Antibody Fv variants against a Bacteroidota hemoglobin

The target was a hemoglobin from Bacteroidota: MTIQEINIVKRTWKLLRDVDPQLLGDVFYRRLFLTYPSVRPMFREPMTTQYHKFVDMLSLIVSRIDRPEEVMSEIAQLAQRHERYGVKPEHYPVVGETLLWTLEQGLGNQWNNDVKQAWEACYQTLVQAMLEKA

The starting design was an antibody Fv: VH: QVQLVQSGAEVKKPGSSVKVSCKASGGSFRKNGIHWVRQAPGQGLEWMGGIYPIFNVTDYNQRFKGRVTITADESTSTAYMELSSLRSEDTAVYYCARKEPRGRFNIGLGYWGQGTLVTVSS VL: DIVMTQTPLSLSVTPGQPASISCRSSQSLLFSNGNNFLHWYLQKPGQSPQLLIYFASKRYSGVPDRFSGSGSGTDFTLKISRVEAEDVGVYYCMQSWQKPNTFGQGTKLEIK

In silico complex, binder last:
Amino acid sequence: MTIQEINIVKRTWKLLRDVDPQLLGDVFYRRLFLTYPSVRPMFREPMTTQYHKFVDMLSLIVSRIDRPEEVMSEIAQLAQRHERYGVKPEHYPVVGETLLWTLEQGLGNQWNNDVKQAWEACYQTLVQAMLEKA
Amino acid sequence: QVQLVQSGAEVKKPGSSVKVSCKASGGSFRKNGIHWVRQAPGQGLEWMGGIYPIFNVTDYNQRFKGRVTITADESTSTAYMELSSLRSEDTAVYYCARKEPRGRFNIGLGYWGQGTLVTVSS
Amino acid sequence: DIVMTQTPLSLSVTPGQPASISCRSSQSLLFSNGNNFLHWYLQKPGQSPQLLIYFASKRYSGVPDRFSGSGSGTDFTLKISRVEAEDVGVYYCMQSWQKPNTFGQGTKLEIK
């Protein structure tokens, strides 16, 4: 990722970090299950727990996107959990699309092509790290 | 400072509808949800539902879903709660409230409106 | 829905004496970071509810230090070390762990 992309991701995430984490996760998972209902059986834990884990992990990754080596153990644990849930490489584009949709809704008029490209790059960086650790 | 100012008391007949307004000032209306809580005379507090303008999302307590409609107008920073098919047991004080963020979490309903008495009588 | 159960439902206390109110939830409210998503409110006569204690044990701004909260998981307690006349009202616990957020039945505090 470029320095500009990193700065865009950190700045736009800061605009969303005051949003209730339960709301952000709820919006994401409602969209995911509406658009891709086949993934719903993979989620065994109570959805309240999933909402908080989603926001915590995303915040951690964004805070360290310029130094990804500092979160490699967290990325490895995330990859192992996804493997246990039966998540396959073809699921990551679906999650990415849902994430970008959620960010677009939340950012509103702050959403533009530069923001979209920066978050795409951020997500692809995460996915590559997860696939290497799986 | 967050302030929530509600519309005035109303007297309604059974079978009619009521619409209570809640004007918010201070903080970001778009980023913060408005929740509705009612209290029948001598009774406890009951969450009815809420609206979160940032994602245009509403949530309802299922016991009210068929009769309650919650909306928001971002241009006036005002939320509305409309309760239809009123019954005498809907006589209550209706509060709007807002959760207060503290870091990445909220600490419950930190800001409350003054309440709106709705009396349903024949 | 998470059921919140308060005991007692009514208290009559001599001024200067302690008071204790219990709140029990049907599910754990403890998150992995150590926070319990349990809050206490006071509704004084003729007023809107006001936040007293958040995350089970933390006093909200402007709340006197005679109010304290404790407990974890499913069992929580609000204590008033020395009750004053201004403490009269109804006390509610509330969980913000999951939707719908739910309140206890309330505990009415009166002065003898």

The site was largely helical. It included a hydrophobic patch around target Leu23, Leu24, Val27 and Gly106, a loop carrying target Asp18 and Asp20, and a helical stretch bearing target Thr48, His52 and Asp56. Residues are numbered sequentially along each chain, not by an antibody scheme. Nothing was measured; all structures and effects on binding were predicted by a model.

Following heavy-chain p.Arg104Tyr, the target was predicted to be bound far worse than by the starting design. In CDR-H3, the arginine had rested against target Asp56 and formed a salt bridge with it. The tyrosine mutant could not be placed reliably on the target, so loss of the charge pair was a likely but inferred cause.

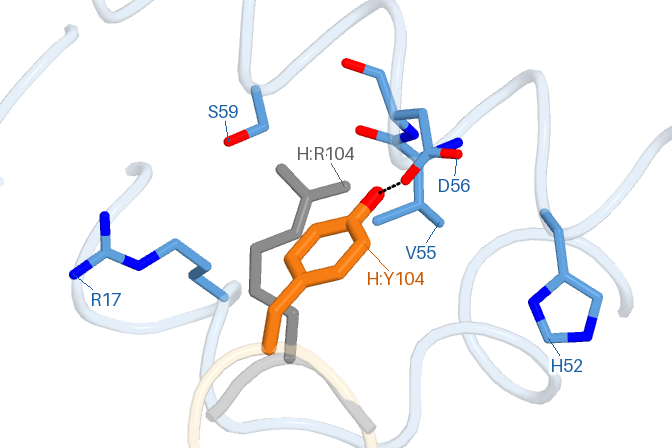
Heavy-chain p.Arg104Tyr, with the old side chain in gray, the new one in orange and target residues, including Arg17, His52 and Asp56, in blue. These views use one predicted model apiece and draw its polar contacts as dashes; the text counts only contacts that most of the models share.

For heavy-chain p.Arg104Asn, the computed binding verdict was unfavorable against the starting design. Asparagine can form hydrogen bonds, but it is short and neutral and cannot replace a salt bridge to target Asp56. No dependable structure emerged, though the result suggested that polarity alone was insufficient.

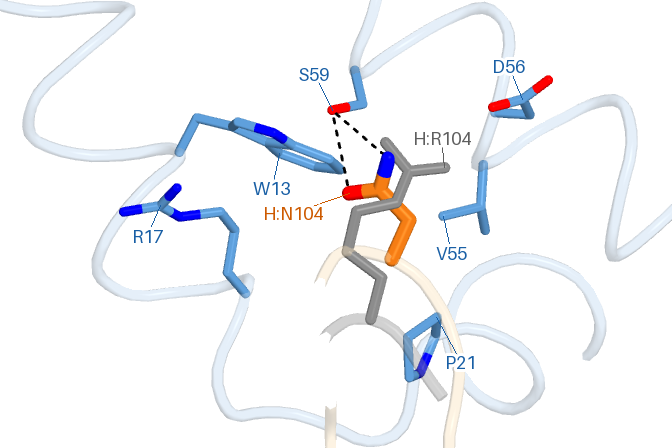
Heavy-chain p.Arg104Asn, shown with target Arg17, Val55, Asp56 and Ser59.

Heavy-chain p.Arg104Asp lowered predicted affinity relative to the starting design. It put a negative charge where a positive one had paired with target Asp56. Repulsion between the acids was plausible, but the modelled complex was too uncertain to show it.

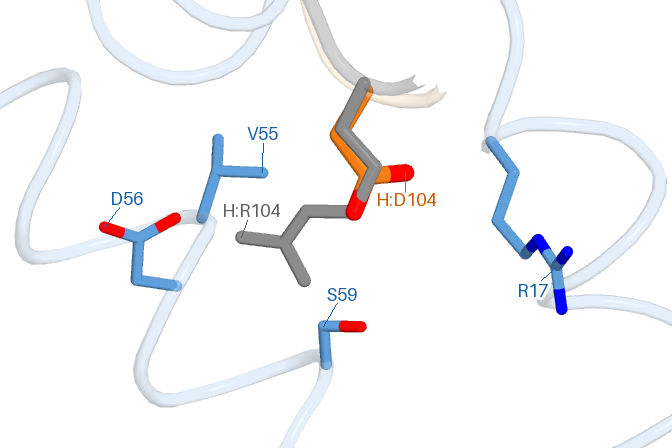
Heavy-chain p.Arg104Asp, shown with target Arg17, Val55 and Asp56.

For modelled binding, heavy-chain p.Ile54Leu was severely detrimental, and the starting design was kept. This CDR-H2 isoleucine had lain against target Gly106, where the lack of a side chain lets a partner approach the backbone closely. Leucine is equally large but branches farther out, so the fit may have depended on shape. The mutant gave no trustworthy binding geometry to confirm this.

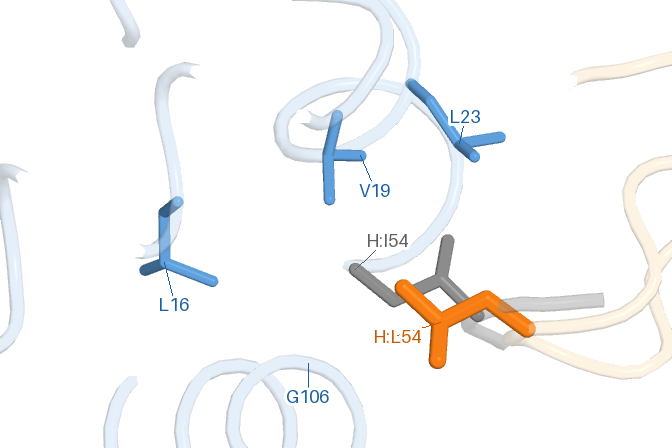
Heavy-chain p.Ile54Leu, with target Leu16, Val19, Leu23 and Gly106.

Following heavy-chain p.Val57Gln, the target was expected to be bound about as well as by the starting design. The CDR-H2 valine had only grazed target Leu23, Val27 and Arg30, whereas glutamine formed a hydrogen bond to target Asp26. The cost of drawing polar groups out of water may have cancelled that gain. Valine was retained.

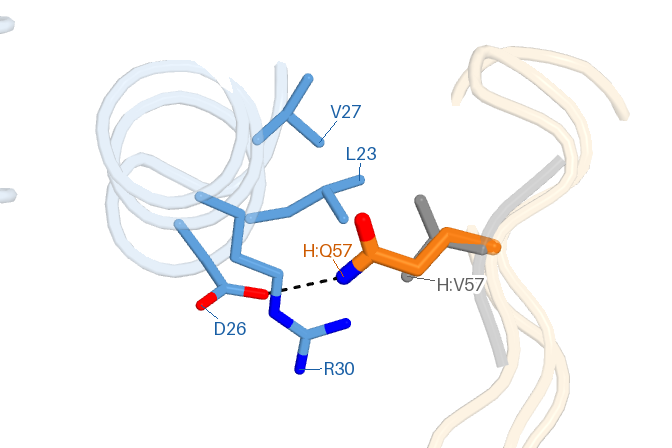
Heavy-chain p.Val57Gln, with target Leu23, Asp26, Val27 and Arg30.

For heavy-chain p.Pro101Lys, the predicted binding verdict was favorable against the starting design. The CDR-H3 proline had made only glancing contact with target Asp18, while lysine formed a hydrogen bond to that residue's backbone. Proline has no hydrogen-bond donor, and a positive charge probably also suited this acidic target loop. The mutant became the best design so far.

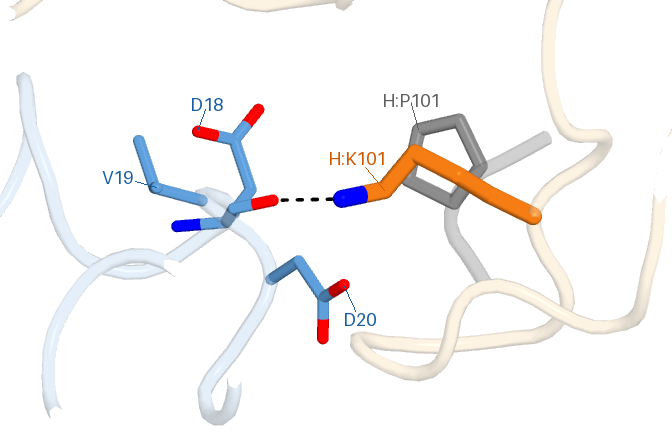
Heavy-chain p.Pro101Lys, with target Asp18, Val19 and Asp20.

Light-chain p.Trp97Phe left predicted affinity about level with that new design. In CDR-L3, tryptophan had packed against target Thr48 and made a backbone hydrogen bond to it. The smaller phenylalanine hardly reached the threonine, but light-chain Phe31 picked up contact with it, perhaps compensating. Tryptophan was kept.

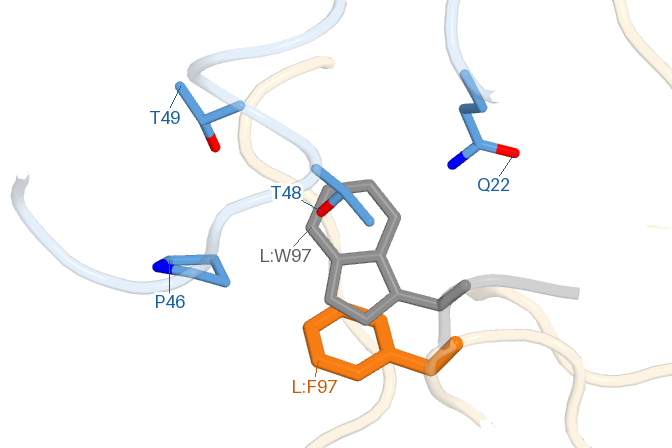
Light-chain p.Trp97Phe, with target Gln22, Pro46, Thr48 and Thr49.

For computed binding, heavy-chain p.Asp59Tyr was beneficial. The CDR-H2 aspartate had formed a salt bridge with target Arg30 but also sat near the like charge of target Asp26. Tyrosine packed against target Leu23 and Asp26 and hydrogen-bonded to the latter, so relief of repulsion and better packing probably outweighed the lost bridge.

Elsewhere, a hydrogen bond to target Asp20 passed from heavy-chain Asn106 to heavy-chain Tyr52. Light-chain Trp97 gained contact with target His52 but lost its backbone bond to target Thr48, and light-chain Phe31 lost its packing with target Thr49. The change was carried forward alongside heavy-chain Lys101.

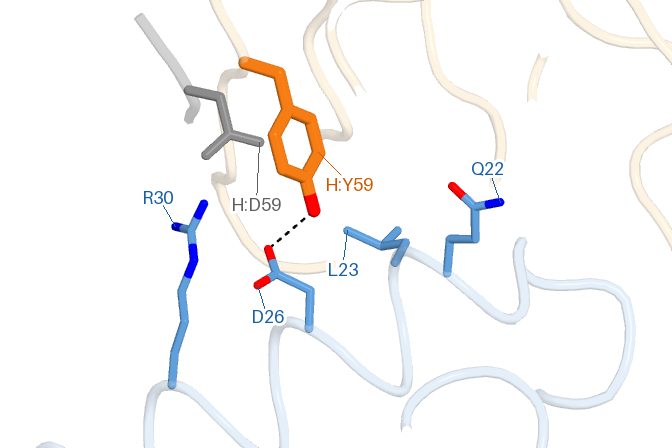
Heavy-chain p.Asp59Tyr, with target Gln22, Leu23, Asp26 and Arg30.

Following heavy-chain p.Arg104Tyr on this updated background, the target was predicted to be bound far worse than by the best design so far. The salt bridge to target Asp56 was removed, and again no reliable complex was obtained. The changes already adopted apparently could not make up for the arginine.

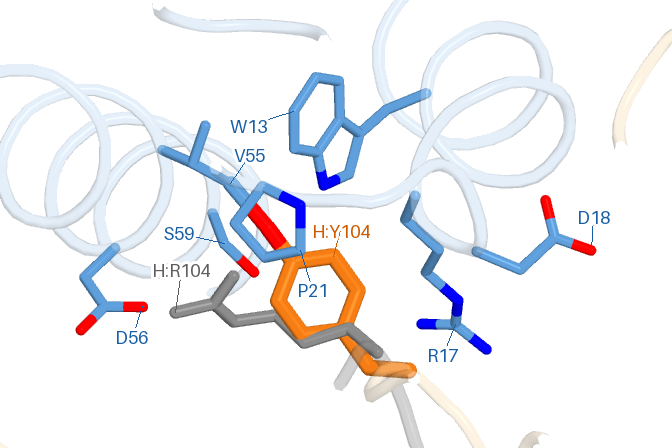
Heavy-chain p.Arg104Tyr, with target Trp13, Arg17, Pro21 and Asp56.

For heavy-chain p.Lys31Asp, the modelled binding verdict was strongly unfavorable. This CDR-H1 lysine had hydrogen-bonded to the backbone of target Leu15, paired with target Asp18 and leaned on target Val19. How the mutant would sit was unresolved, but a short acid would be expected to lose those interactions and repel the acidic loop.

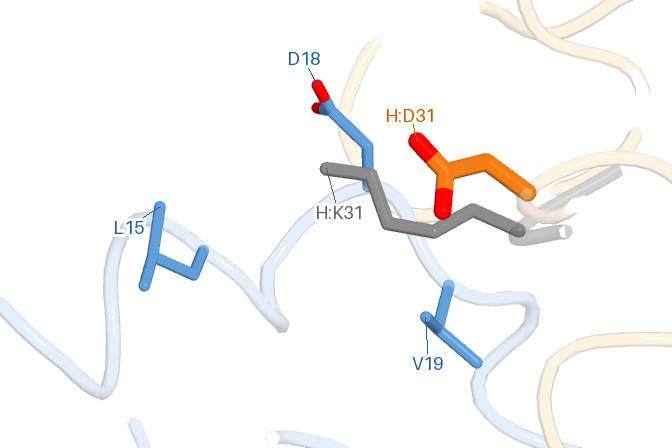
Heavy-chain p.Lys31Asp, with target Leu15, Asp18 and Val19.

Heavy-chain p.Tyr52Asp sharply lowered predicted affinity. The CDR-H2 tyrosine had covered target Leu23 and hydrogen-bonded to target Asp20. Aspartate offered no ring for the leucine and the same charge as the target acid. Either could have mattered, and without a credible placement of the mutant they could not be separated.

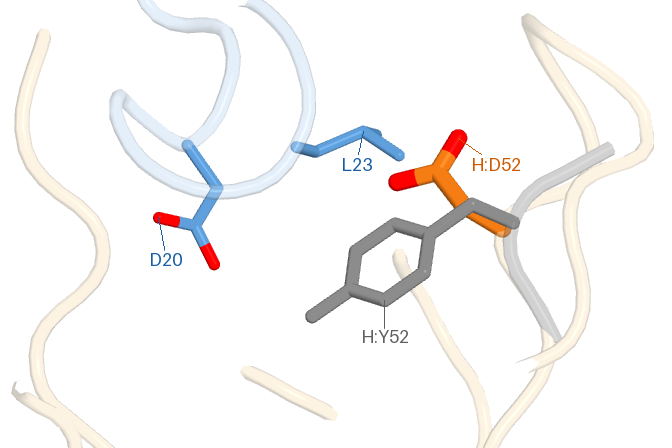
Heavy-chain p.Tyr52Asp, with target Asp20 and Leu23.

For predicted binding, light-chain p.Gln98Glu was detrimental. The CDR-L3 glutamine had just brushed target Thr48, and glutamate held no consistent contact. Farther away, heavy-chain Lys31 lost its packing with target Val19, while target Asp20 lost its hydrogen bond with heavy-chain Tyr52 and its salt bridge with heavy-chain Lys99. The local contacts explained little, though extra negative charge may have shifted the Fv on this acidic site.

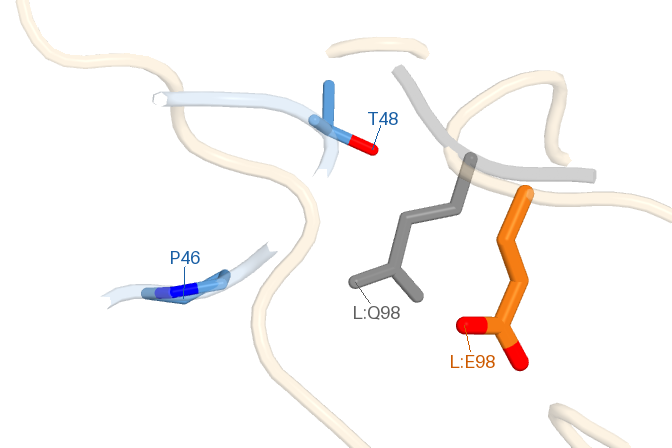
Light-chain p.Gln98Glu, with target Pro46 and Thr48.

Following heavy-chain p.Arg104Asp, now in the design carrying heavy-chain Tyr59 and Lys101, the target was expected to be bound far worse. Aspartate formed a salt bridge with target Arg17 in place of the one to target Asp56, and heavy-chain Phe105 gained contact with target Pro21. However, heavy-chain Lys31 lost its interactions with target Asp18 and Val19, and light-chain Ser96 lost a backbone hydrogen bond to target Gln22. The new charge pair seemed to come at the expense of the wider interface.

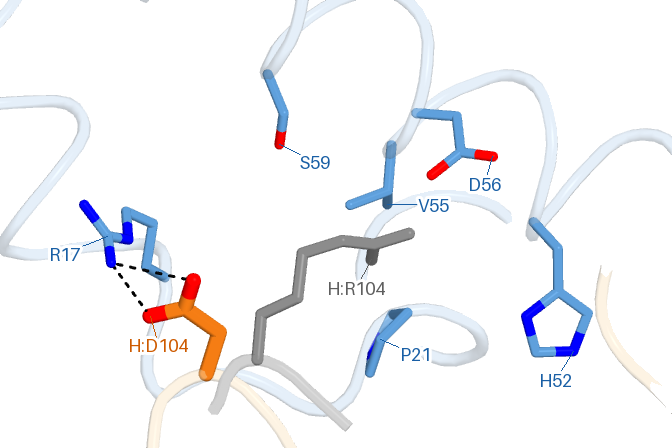
Heavy-chain p.Arg104Asp, with target Arg17, Pro21, His52 and Asp56.

For light-chain p.Phe31Leu, the computed binding verdict was favorable. The CDR-L1 phenylalanine had contacted target His52 and Lys53, and leucine kept only the histidine. Heavy-chain Tyr59 gained packing with target Arg30, and hydrogen bonds returned between heavy-chain Asn106 and target Asp20 and between light-chain Trp97 and target Thr48. Heavy-chain Lys31, Tyr52 and Val57 lost interactions with target Val19, Asp20 and Leu23, respectively. The smaller side chain may have let the Fv settle better, although this mixed exchange gave no clear explanation. The mutant became the best design so far.

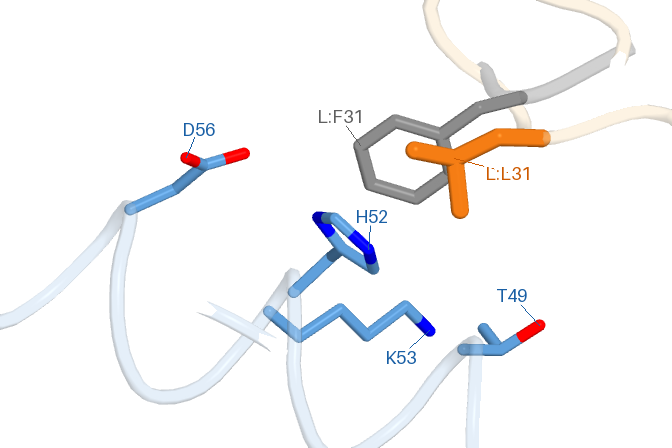
Light-chain p.Phe31Leu, with target Thr49, His52, Lys53 and Asp56.

Heavy-chain p.Arg104Lys kept predicted affinity essentially unchanged from that design. Lysine preserved the salt bridge to target Asp56, and heavy-chain Lys31 regained contact with target Val19. Set beside the tyrosine, asparagine and aspartate mutants, this suggested that the position needed a positive charge on a long side chain. Arginine stayed in place.

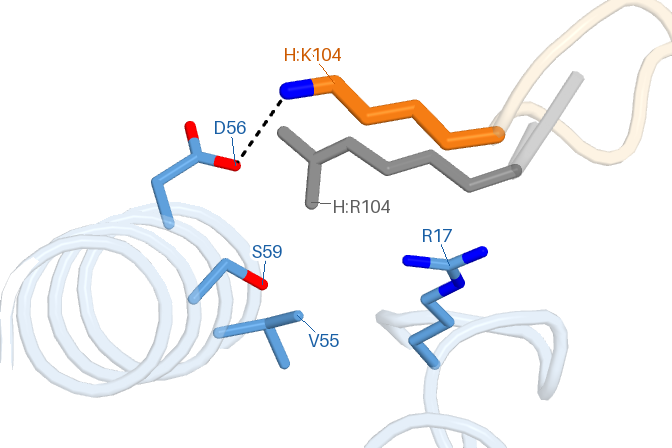
Heavy-chain p.Arg104Lys, with target Arg17, Val55, Asp56 and Ser59.

For modelled binding, light-chain p.Trp97Leu was detrimental. Leucine gave up the packing and backbone hydrogen bond at target Thr48 and made a backbone hydrogen bond to target Gln22 instead. Heavy-chain Val57 regained contact with target Leu23, while heavy-chain Tyr59 lost its packing with target Arg30. Since phenylalanine had been tolerated, an aromatic ring seemed useful here, though that mutant had a different background.

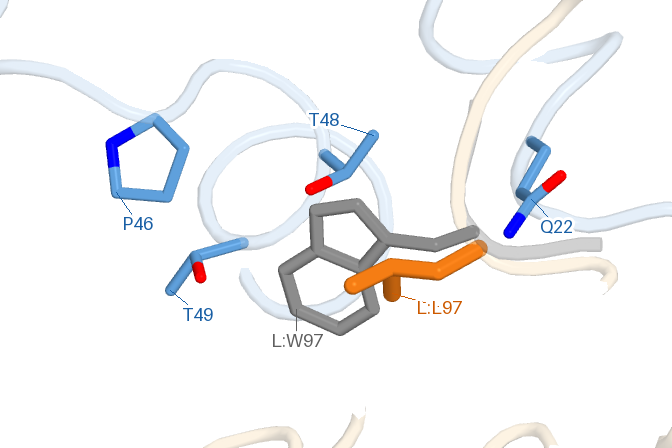
Light-chain p.Trp97Leu, with target Gln22, Pro46, Thr48 and Thr49.

Following heavy-chain p.Phe55Gln, the target was predicted to be bound far worse than by the best design so far. The CDR-H2 phenylalanine had nestled among target Leu23, Leu24, Val27, Gln105 and Gly106. The mutant's position on the target was uncertain, but a flexible polar amide was presumably a poor substitute for a ring in this mostly hydrophobic patch.

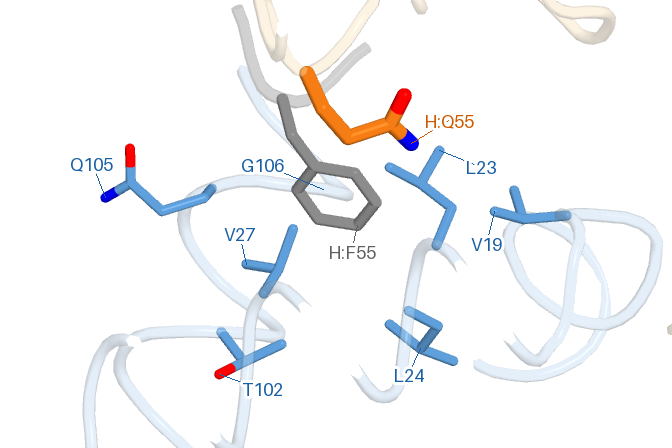
Heavy-chain p.Phe55Gln laid onto the earlier design's pose, with target Leu23, Leu24, Val27, Gln105 and Gly106.

The best design overall combined heavy-chain p.Pro101Lys, heavy-chain p.Asp59Tyr and light-chain p.Phe31Leu. It was predicted to bind far better than the starting design, and its interface was modelled with confidence.

Its sequence was: VH: QVQLVQSGAEVKKPGSSVKVSCKASGGSFRKNGIHWVRQAPGQGLEWMGGIYPIFNVTYYNQRFKGRVTITADESTSTAYMELSSLRSEDTAVYYCARKEKRGRFNIGLGYWGQGTLVTVSS VL: DIVMTQTPLSLSVTPGQPASISCRSSQSLLLSNGNNFLHWYLQKPGQSPQLLIYFASKRYSGVPDRFSGSGSGTDFTLKISRVEAEDVGVYYCMQSWQKPNTFGQGTKLEIK

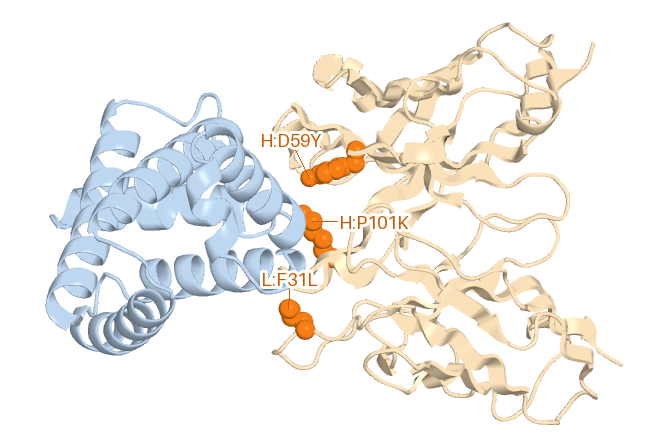
The whole final complex, with the target in pale blue, the binder in pale orange and the side chains that differ from the start as orange spheres.

Taken together, the predictions favored a binder that covered the target's hydrophobic patch with CDR-H2. That meant phenylalanine at heavy-chain 55, isoleucine at heavy-chain 54 against target Gly106, and tyrosines at heavy-chain 52 and 59, which could pack against target Leu23 while offering hydrogen bonds to nearby acids. Around the patch they favored long, positive side chains: lysines at heavy-chain 31 and 101 by target Asp18, and arginine or lysine at heavy-chain 104 for target Asp56. They also preferred leucine over phenylalanine at light-chain 31 by target His52, and an aromatic residue at light-chain 97 by target Thr48.

The predictions argued against acids at heavy-chain 31, 52, 59 and 104 and at light-chain 98. They also disfavored neutral replacements at heavy-chain 104, a polar amide at heavy-chain 55 and even the conservative leucine at heavy-chain 54. A new hydrogen bond or salt bridge did not by itself ensure better predicted binding, and each had to be weighed against the rest of the interface.